# Fitting a helical minibinder to the loops of an aminotransferase

A surface made largely of loops poses a mixed chemical problem. Its exposed backbone groups need hydrogen-bond partners if they are taken out of water, while the aromatic and aliphatic side chains between them offer nonpolar surface to bury. A binder has to serve both from one folded frame. Here such loops, together with a stretch of helix, form the site on an aminotransferase class I/classII large domain-containing protein from a Deltaproteobacteria bacterium.

The target sequence, which may be one domain of that protein, is: MQQILPSMGQATVDVSIYQKLRDRFYEMLTGLGFEVVLPQGAFYLFPKSPEADDVAFVRRAQQERILLVPGSGFGGPGHFRISICCSEEDIERSRPGFEKLADHYGLRK

The starting design, a helical minibinder of 64 residues, is: SMDFKELMKKAAKRGKKAGKRAFKIMFSYMIGKLDYDDAIKQLEANGFKELAEFLKEEVKRIFN

A model of the two together, with the target as the first chain:
């Protein structure tokens, strides 16, 4: 997969754009019952995996077309990583998949 | 503790190359190209001690 990164020449990267996306994703996930500590960094979320085997959770999320990374390697086994590199529209597109995951693990009614 | 946004601005005030490097390290960690130990190592090696401490504290807070 190829991505176009934000301009690397701008020394004062506008972190506010990523902060808004992070906050939007955080609100969606906590509203569905996922446990998430809001990071101070803008580029990621590391929600707690609803099952102890975070690799198994990541594989199940792939079945809902949600691409995640296990938290291992980033200091957080038992968590999964969401990279904040999408649009608000992409966040809302992921909602049905996260709803199915939340229902599967009993995180909401 | 110092705001992540302010830390990125502080790195950029050291110069254009420094700002680009700080962003690249943090973004590489974000997208999974750089694991935690390597991110800390690169931040410290490039003189971004405050960003390295920020990330260390962030990981402690998020995963504990």

All structures and binding effects here are computed, not measured, and may be mistaken. Each variant puts one mutation into the current lead, the best design up to that point, and is compared with it.

## Helices 2 and 4 against the target's loops

Carrying K to R at position 24, the binder is predicted to attach to the target about as firmly as the starting design. Neither side chain at this helix 2 position keeps a steady contact with the target, and both are positively charged, so the interface has little to respond to. K24 stays.

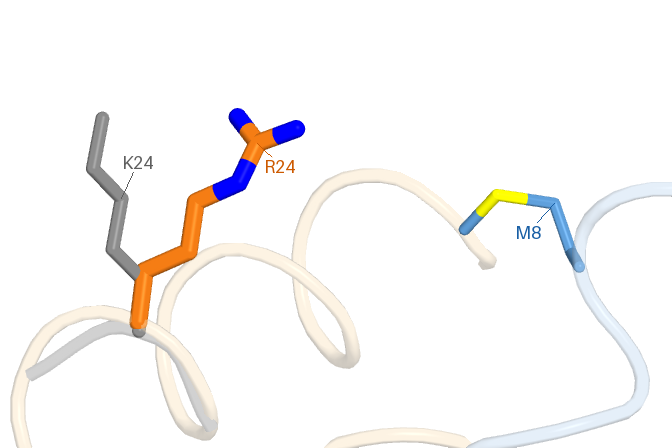
K to R at binder position 24 near target M8, with the old side chain in gray, the new one in orange and target residues in blue. Only one of the repeated predictions is pictured each time, with dashes for its possible hydrogen bonds; the text counts only contacts that most of the models share.

In terms of predicted binding, E to D at position 58 makes the binder superior to the current lead, and this variant takes its place. Both acids, on helix 4, lie against target P39, Q40 and Y44, and hydrogen-bond to Y44 and the backbone of Q40 and G41. Binder L55 and I62 now also reach target Y44, while binder M30 loses target S83. Being one methylene shorter, aspartate may hold the same bonds with less flexibility and let the helix sit closer.

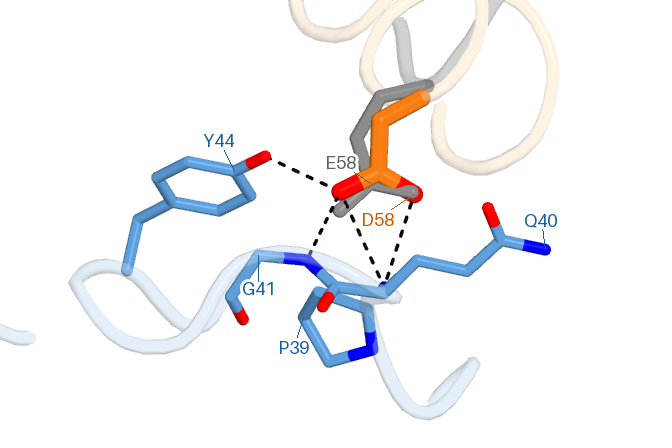
E to D at binder position 58, with target P39, Q40, G41 and Y44.

When F to R at position 63 is modeled, the complex is destabilized, though its geometry is uncertain. In the current lead, this helix 4 ring rests against target F46, G75, G76 and H79. The variant cannot be placed reliably, so the arginine's contacts are unknown. A flexible, charged chain is plausibly a poor substitute for a flat ring here, and F63 is kept.

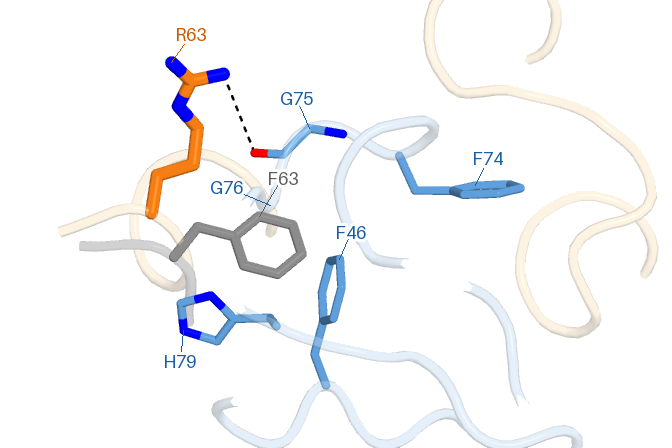
F to R at binder position 63, with target F46, F74, G75, G76 and H79.

Carrying Y to W at position 29, the binder is expected to attach more firmly, and the variant becomes the current lead. On helix 2, tyrosine meets target Y44 and F46, and its backbone hydrogen-bonds to target R81. Tryptophan keeps all of this and also lies against R81, probably because the larger ring covers more surface. Binder V59, R61 and F63 gain contacts too, although binder M30 and I31 lose target C85 and M30 gives up its backbone bond to R81.

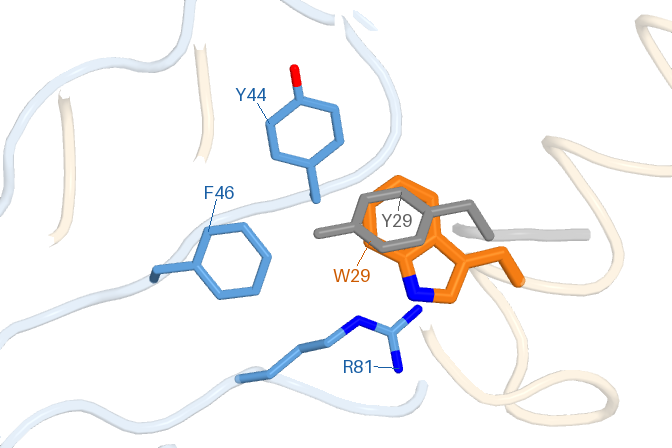
Y to W at binder position 29, with target Y44, F46 and R81.

## The target's aromatic patch and its rim

As judged by predicted binding, M to A at position 30 makes the binder far superior to the current lead, so A30 is carried forward with D58 and W29. Methionine touches target Y18 and F43. Alanine sits against F43 and Y44, and its backbone hydrogen-bonds to target S83. Nearby, binder F27 gains target F43 and C85, and binder I31 regains C85, while some helix 4 contacts lapse. The likely lesson is that a long side chain can act as a spacer, and trimming it lets the surrounding helix settle onto the target.

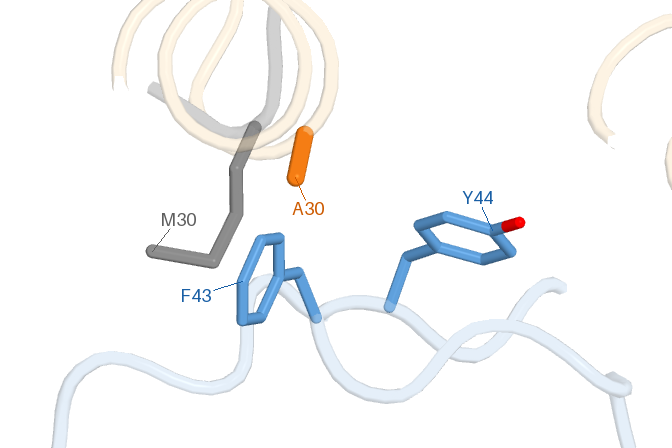
M to A at binder position 30, with target F43 and Y44 and the old binder laid onto the new pose.

When I to T at position 62 is modeled, the complex is greatly destabilized, and I62 stays. Both side chains meet target P39 and F46 from helix 4. Elsewhere, binder A30 loses target Y44, while V59 and F63 gain contacts. The partners alone do not explain so large a change, but threonine is smaller and brings a hydroxyl to a nonpolar spot, where it may shed water without compensation.

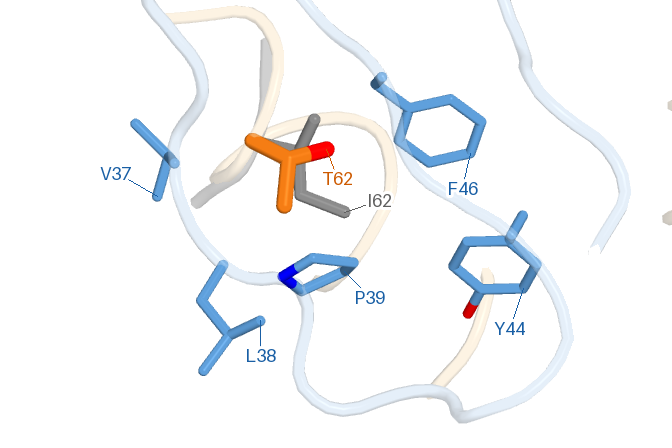
I to T at binder position 62, with target V37, L38, P39, Y44 and F46.

With A to K at position 30, the binder is predicted to hold the target far less firmly, so the mutation is dropped. Lysine reaches target Y18 and F43, as methionine did, and loses Y44. Its backbone bond goes to target R81 instead of S83, and binder F27 and I31 both leave target C85. Length again seems to prop the helix away, with the possible added cost of a charge among aromatic rings.

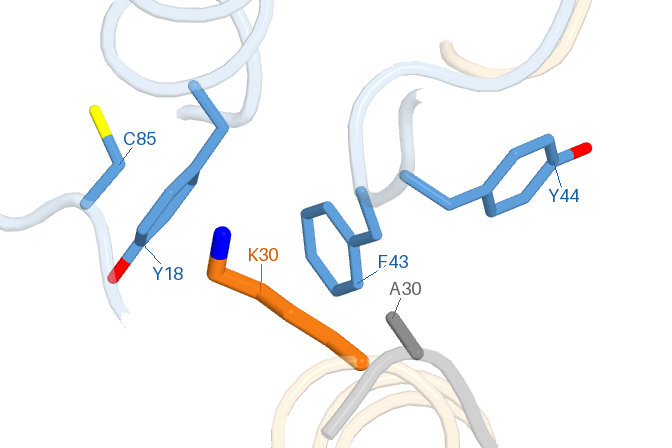
A to K at binder position 30, with target Y18, F43, Y44 and C85.

For binding the target, F to S at position 63 presumably makes the binder far inferior to the current lead, which is retained. Serine still touches target F46 and H79 but no longer G76. Binder W29 also loses target F46, and A30 loses Y44, although I62 gains contacts. Together with the arginine variant, this suggests that the site favors a broad nonpolar face at position 63.

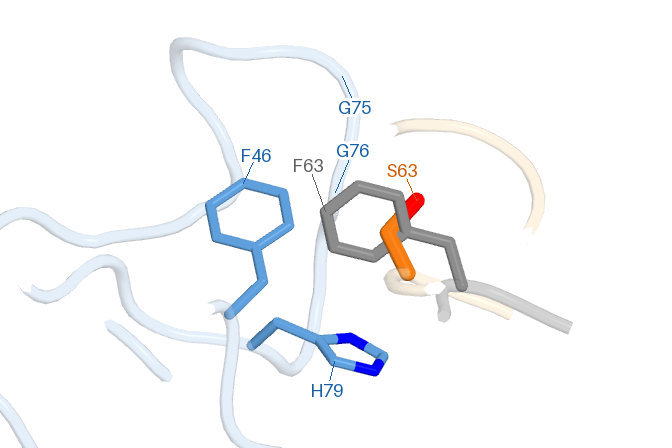
F to S at binder position 63, with target F46, G75, G76 and H79.

Modeling I to P at position 31 gives a much less stable complex, and I31 remains. Isoleucine lies against target S83 and C85, whereas proline only grazes R81 and S83. Proline also lacks the amide hydrogen used in helical bonding, so it may both remove a nonpolar contact and distort helix 2 next to A30.

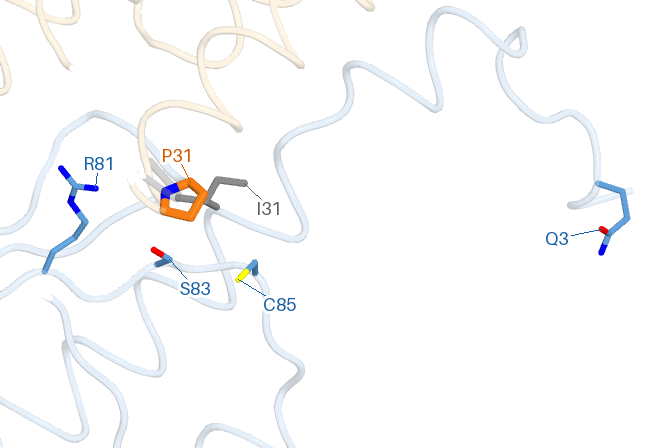
I to P at binder position 31, with target Q3, R81, S83 and C85.

## Along the target's loop from V37 to Y44

Carrying F to Y at position 4, the binder is expected to attach far less firmly, so F4 is kept. Either ring extends from helix 1 to target V15, G41, A42 and F43, and this unchanged set of neighbors does not explain the result. One inference is that the space fits phenylalanine closely, leaving neither room nor a hydrogen-bond partner for an added hydroxyl.

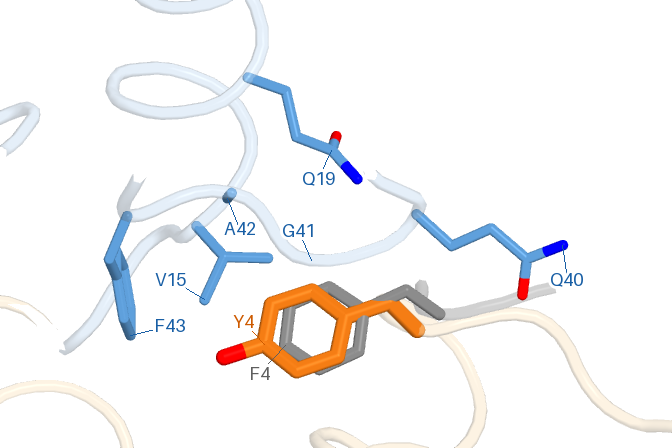
F to Y at binder position 4, with target V15, Q19, Q40, G41, A42 and F43.

In terms of computed binding, R to L at position 61 leaves the binder far inferior to the current lead, and it is not adopted. Arginine reaches from helix 4 to hydrogen-bond with the backbone of target L38. Leucine has no side-chain donor and merely brushes target V37 and Q40. Binder I62 gains target Y44, but that apparently cannot make up for the lost polar link.

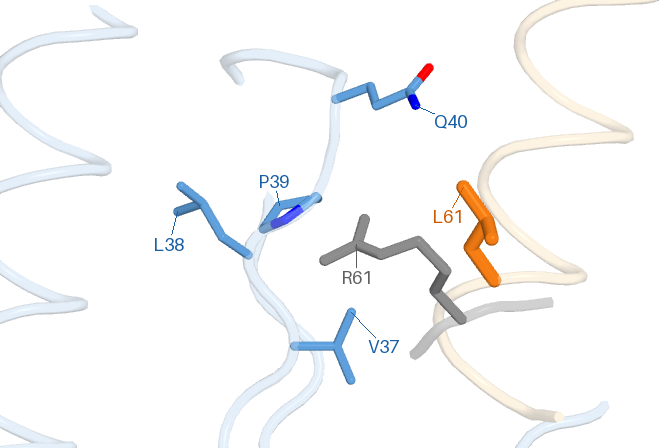
R to L at binder position 61, with target V37, L38, P39 and Q40.

When L to I at position 55 is modeled, the complex is destabilized, and L55 stays. Both isomers only skim target Y44, so any cause is probably indirect. Binder F27 loses target F43, A30 loses Y44 and F54 loses G41, while binder Y36, V59 and I62 pick up other contacts. Isoleucine branches next to the backbone, which may alter how helix 4 fits against the rest of the binder.

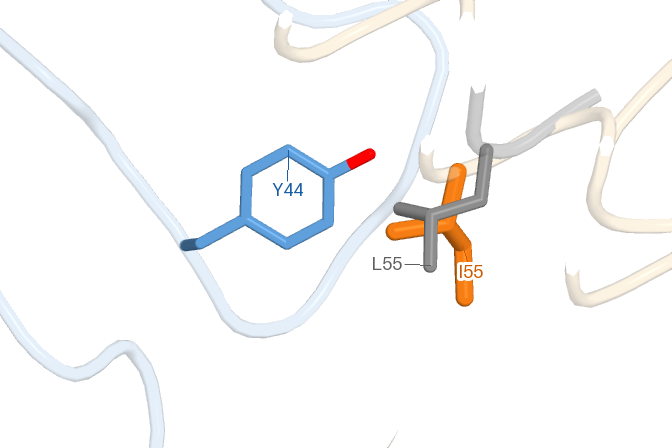
L to I at binder position 55, with target Y44.

## Beside target T12 and V13

With K to L at position 16, the binder should attach about as firmly as before, according to the prediction. Neither residue at this helix 2 position makes a lasting contact with the target, so the added nonpolar surface seems to have nothing there to bury against. The current lead keeps K16.

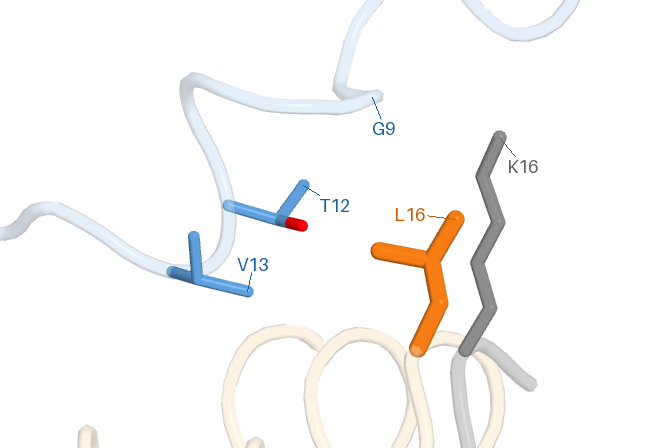
K to L at binder position 16, with target G9, T12 and V13.

For predicted binding, K to A at position 9 puts the binder on par with the current lead, which is again unchanged. Lysine on helix 1 just grazes target V13, and alanine just grazes T12. Such glancing contact appears to contribute little, whether the side chain is long and charged or small and neutral.

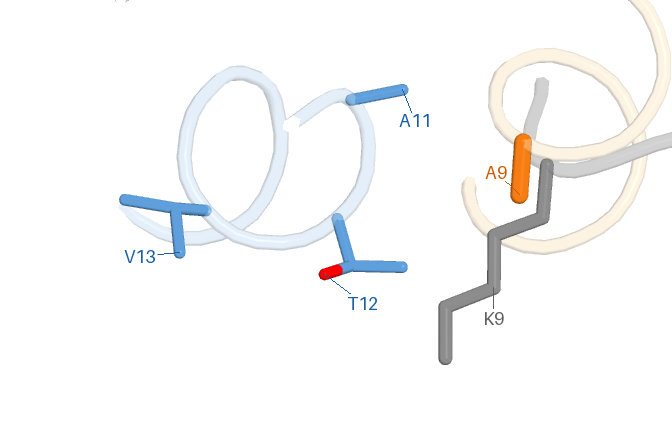
K to A at binder position 9, with target A11, T12 and V13.

## Around target F43

When F to W at position 4 is modeled, the complex is strongly destabilized, and the variant is set aside. Tryptophan meets the same target residues, V15, G41, A42 and F43, but neighboring binder K5 loses its contact with V15 and its hydrogen bond to target S16. The bulkier ring may push helix 1 outward, consistent with the close fit inferred from tyrosine.

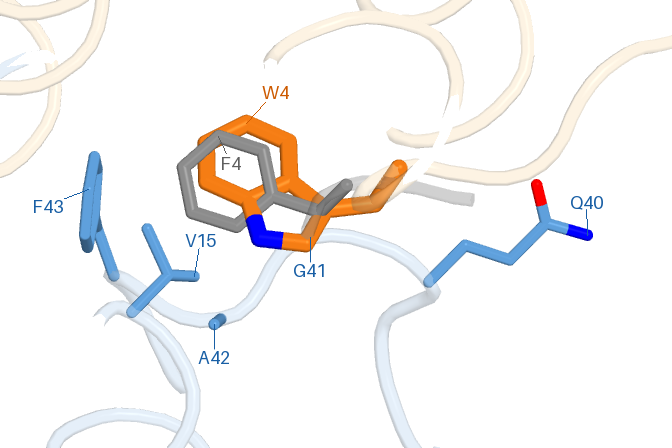
F to W at binder position 4, with target V15, Q40, G41, A42 and F43.

Carrying F to V at position 27, the binder is predicted to attach less firmly, so F27 stays. From helix 2, phenylalanine spans target Y18, F43 and C85. Valine keeps F43 and touches target I4 but misses Y18 and C85. A new backbone bond from binder I31 to target R81, and a contact between binder I62 and target Y44, apparently fall short of replacing the ring's reach.

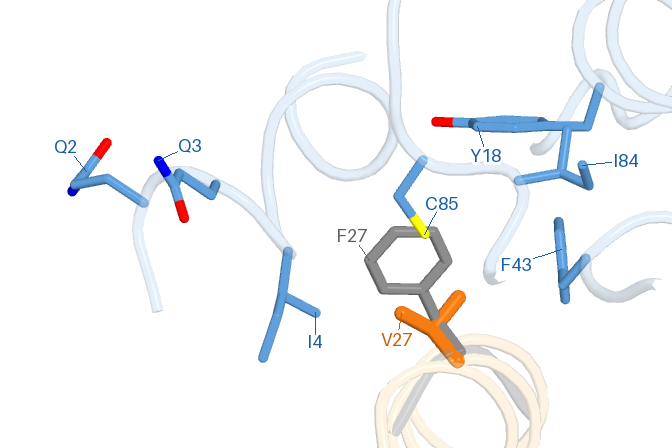
F to V at binder position 27, with target I4, Y18, F43 and C85.

In terms of binding, F to P at position 4 presumably makes the binder far inferior to the current lead, and it is discarded. Proline gives up target V15, G41, A42 and F43, only brushing Q40, and the binder shifts on the target. Binder F23 loses target Y18, I31 loses C85, and A30 loses its backbone bond to S83. These distant losses suggest that F4 helps position the whole binder.

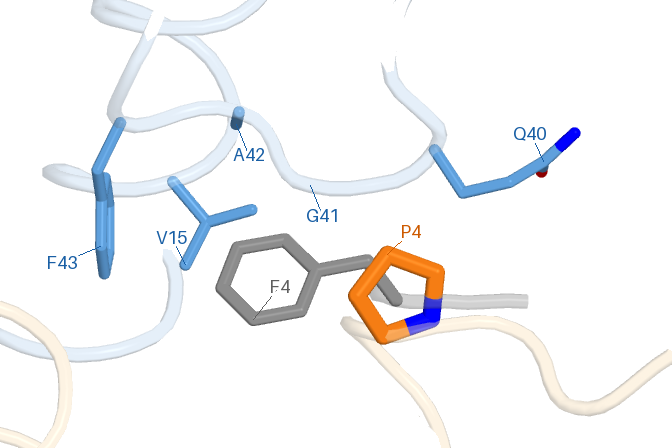
F to P at binder position 4, with target V15, Q40, G41, A42 and F43.

When A to F at position 30 is modeled, the complex is greatly destabilized, and A30 is retained. The ring keeps target F43 and Y44 and adds F46, R81 and I84, while the backbone bond moves from target S83 to R81. Touching more residues need not mean fitting better. Like methionine and lysine, phenylalanine probably prevents the close seating that alanine allows.

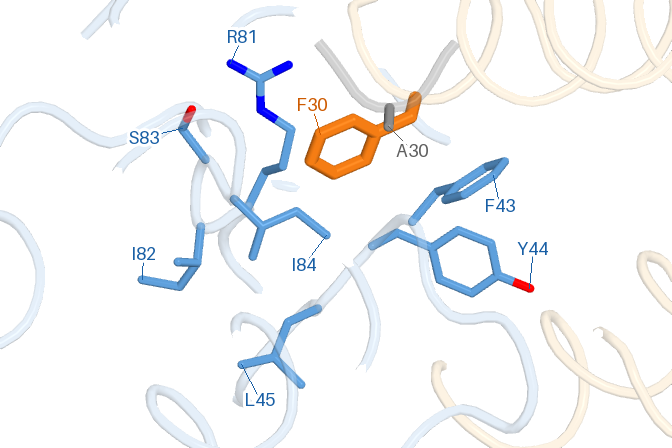
A to F at binder position 30, with target F43, Y44, R81, S83 and I84.

## The interface as a whole

The best design overall combines E to D at position 58, Y to W at position 29 and M to A at position 30. It is predicted to bind far better than the starting design, and its interface is modeled with confidence.

Its sequence is: SMDFKELMKKAAKRGKKAGKRAFKIMFSWAIGKLDYDDAIKQLEANGFKELAEFLKEDVKRIFN

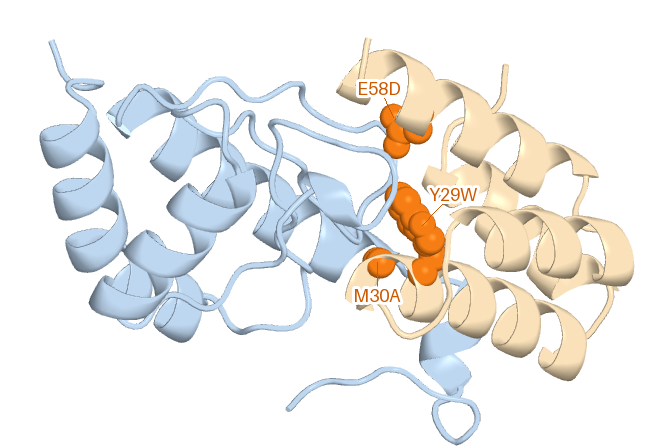
The whole final complex, with the target in pale blue, the binder in pale orange and the side chains that differ from the start as orange spheres.

The predictions favor nonpolar side chains sized to their sites. On the binder, that means phenylalanine at position 4 against target V15 and G41 to F43, and at position 27 across Y18, F43 and C85. It means tryptophan at position 29 over target Y44 and F46, a small alanine at position 30 with its backbone bonded to S83, and isoleucine at position 31 beside C85. Binder I62 and F63 complete the cover around target F46.

For the target's exposed loop backbone, the predictions favor polar partners: a short acid at binder position 58 for Q40 and G41, which also bonds to the Y44 side chain, and arginine at position 61 for L38. Binder positions 9, 16 and 24 appear indifferent to the changes tried. The models disfavor bulk at position 30, enlarging the ring at position 4 or removing it at 27, proline at 4 or 31, polar replacements at 62 or 63, leucine at 61 and isoleucine at 55.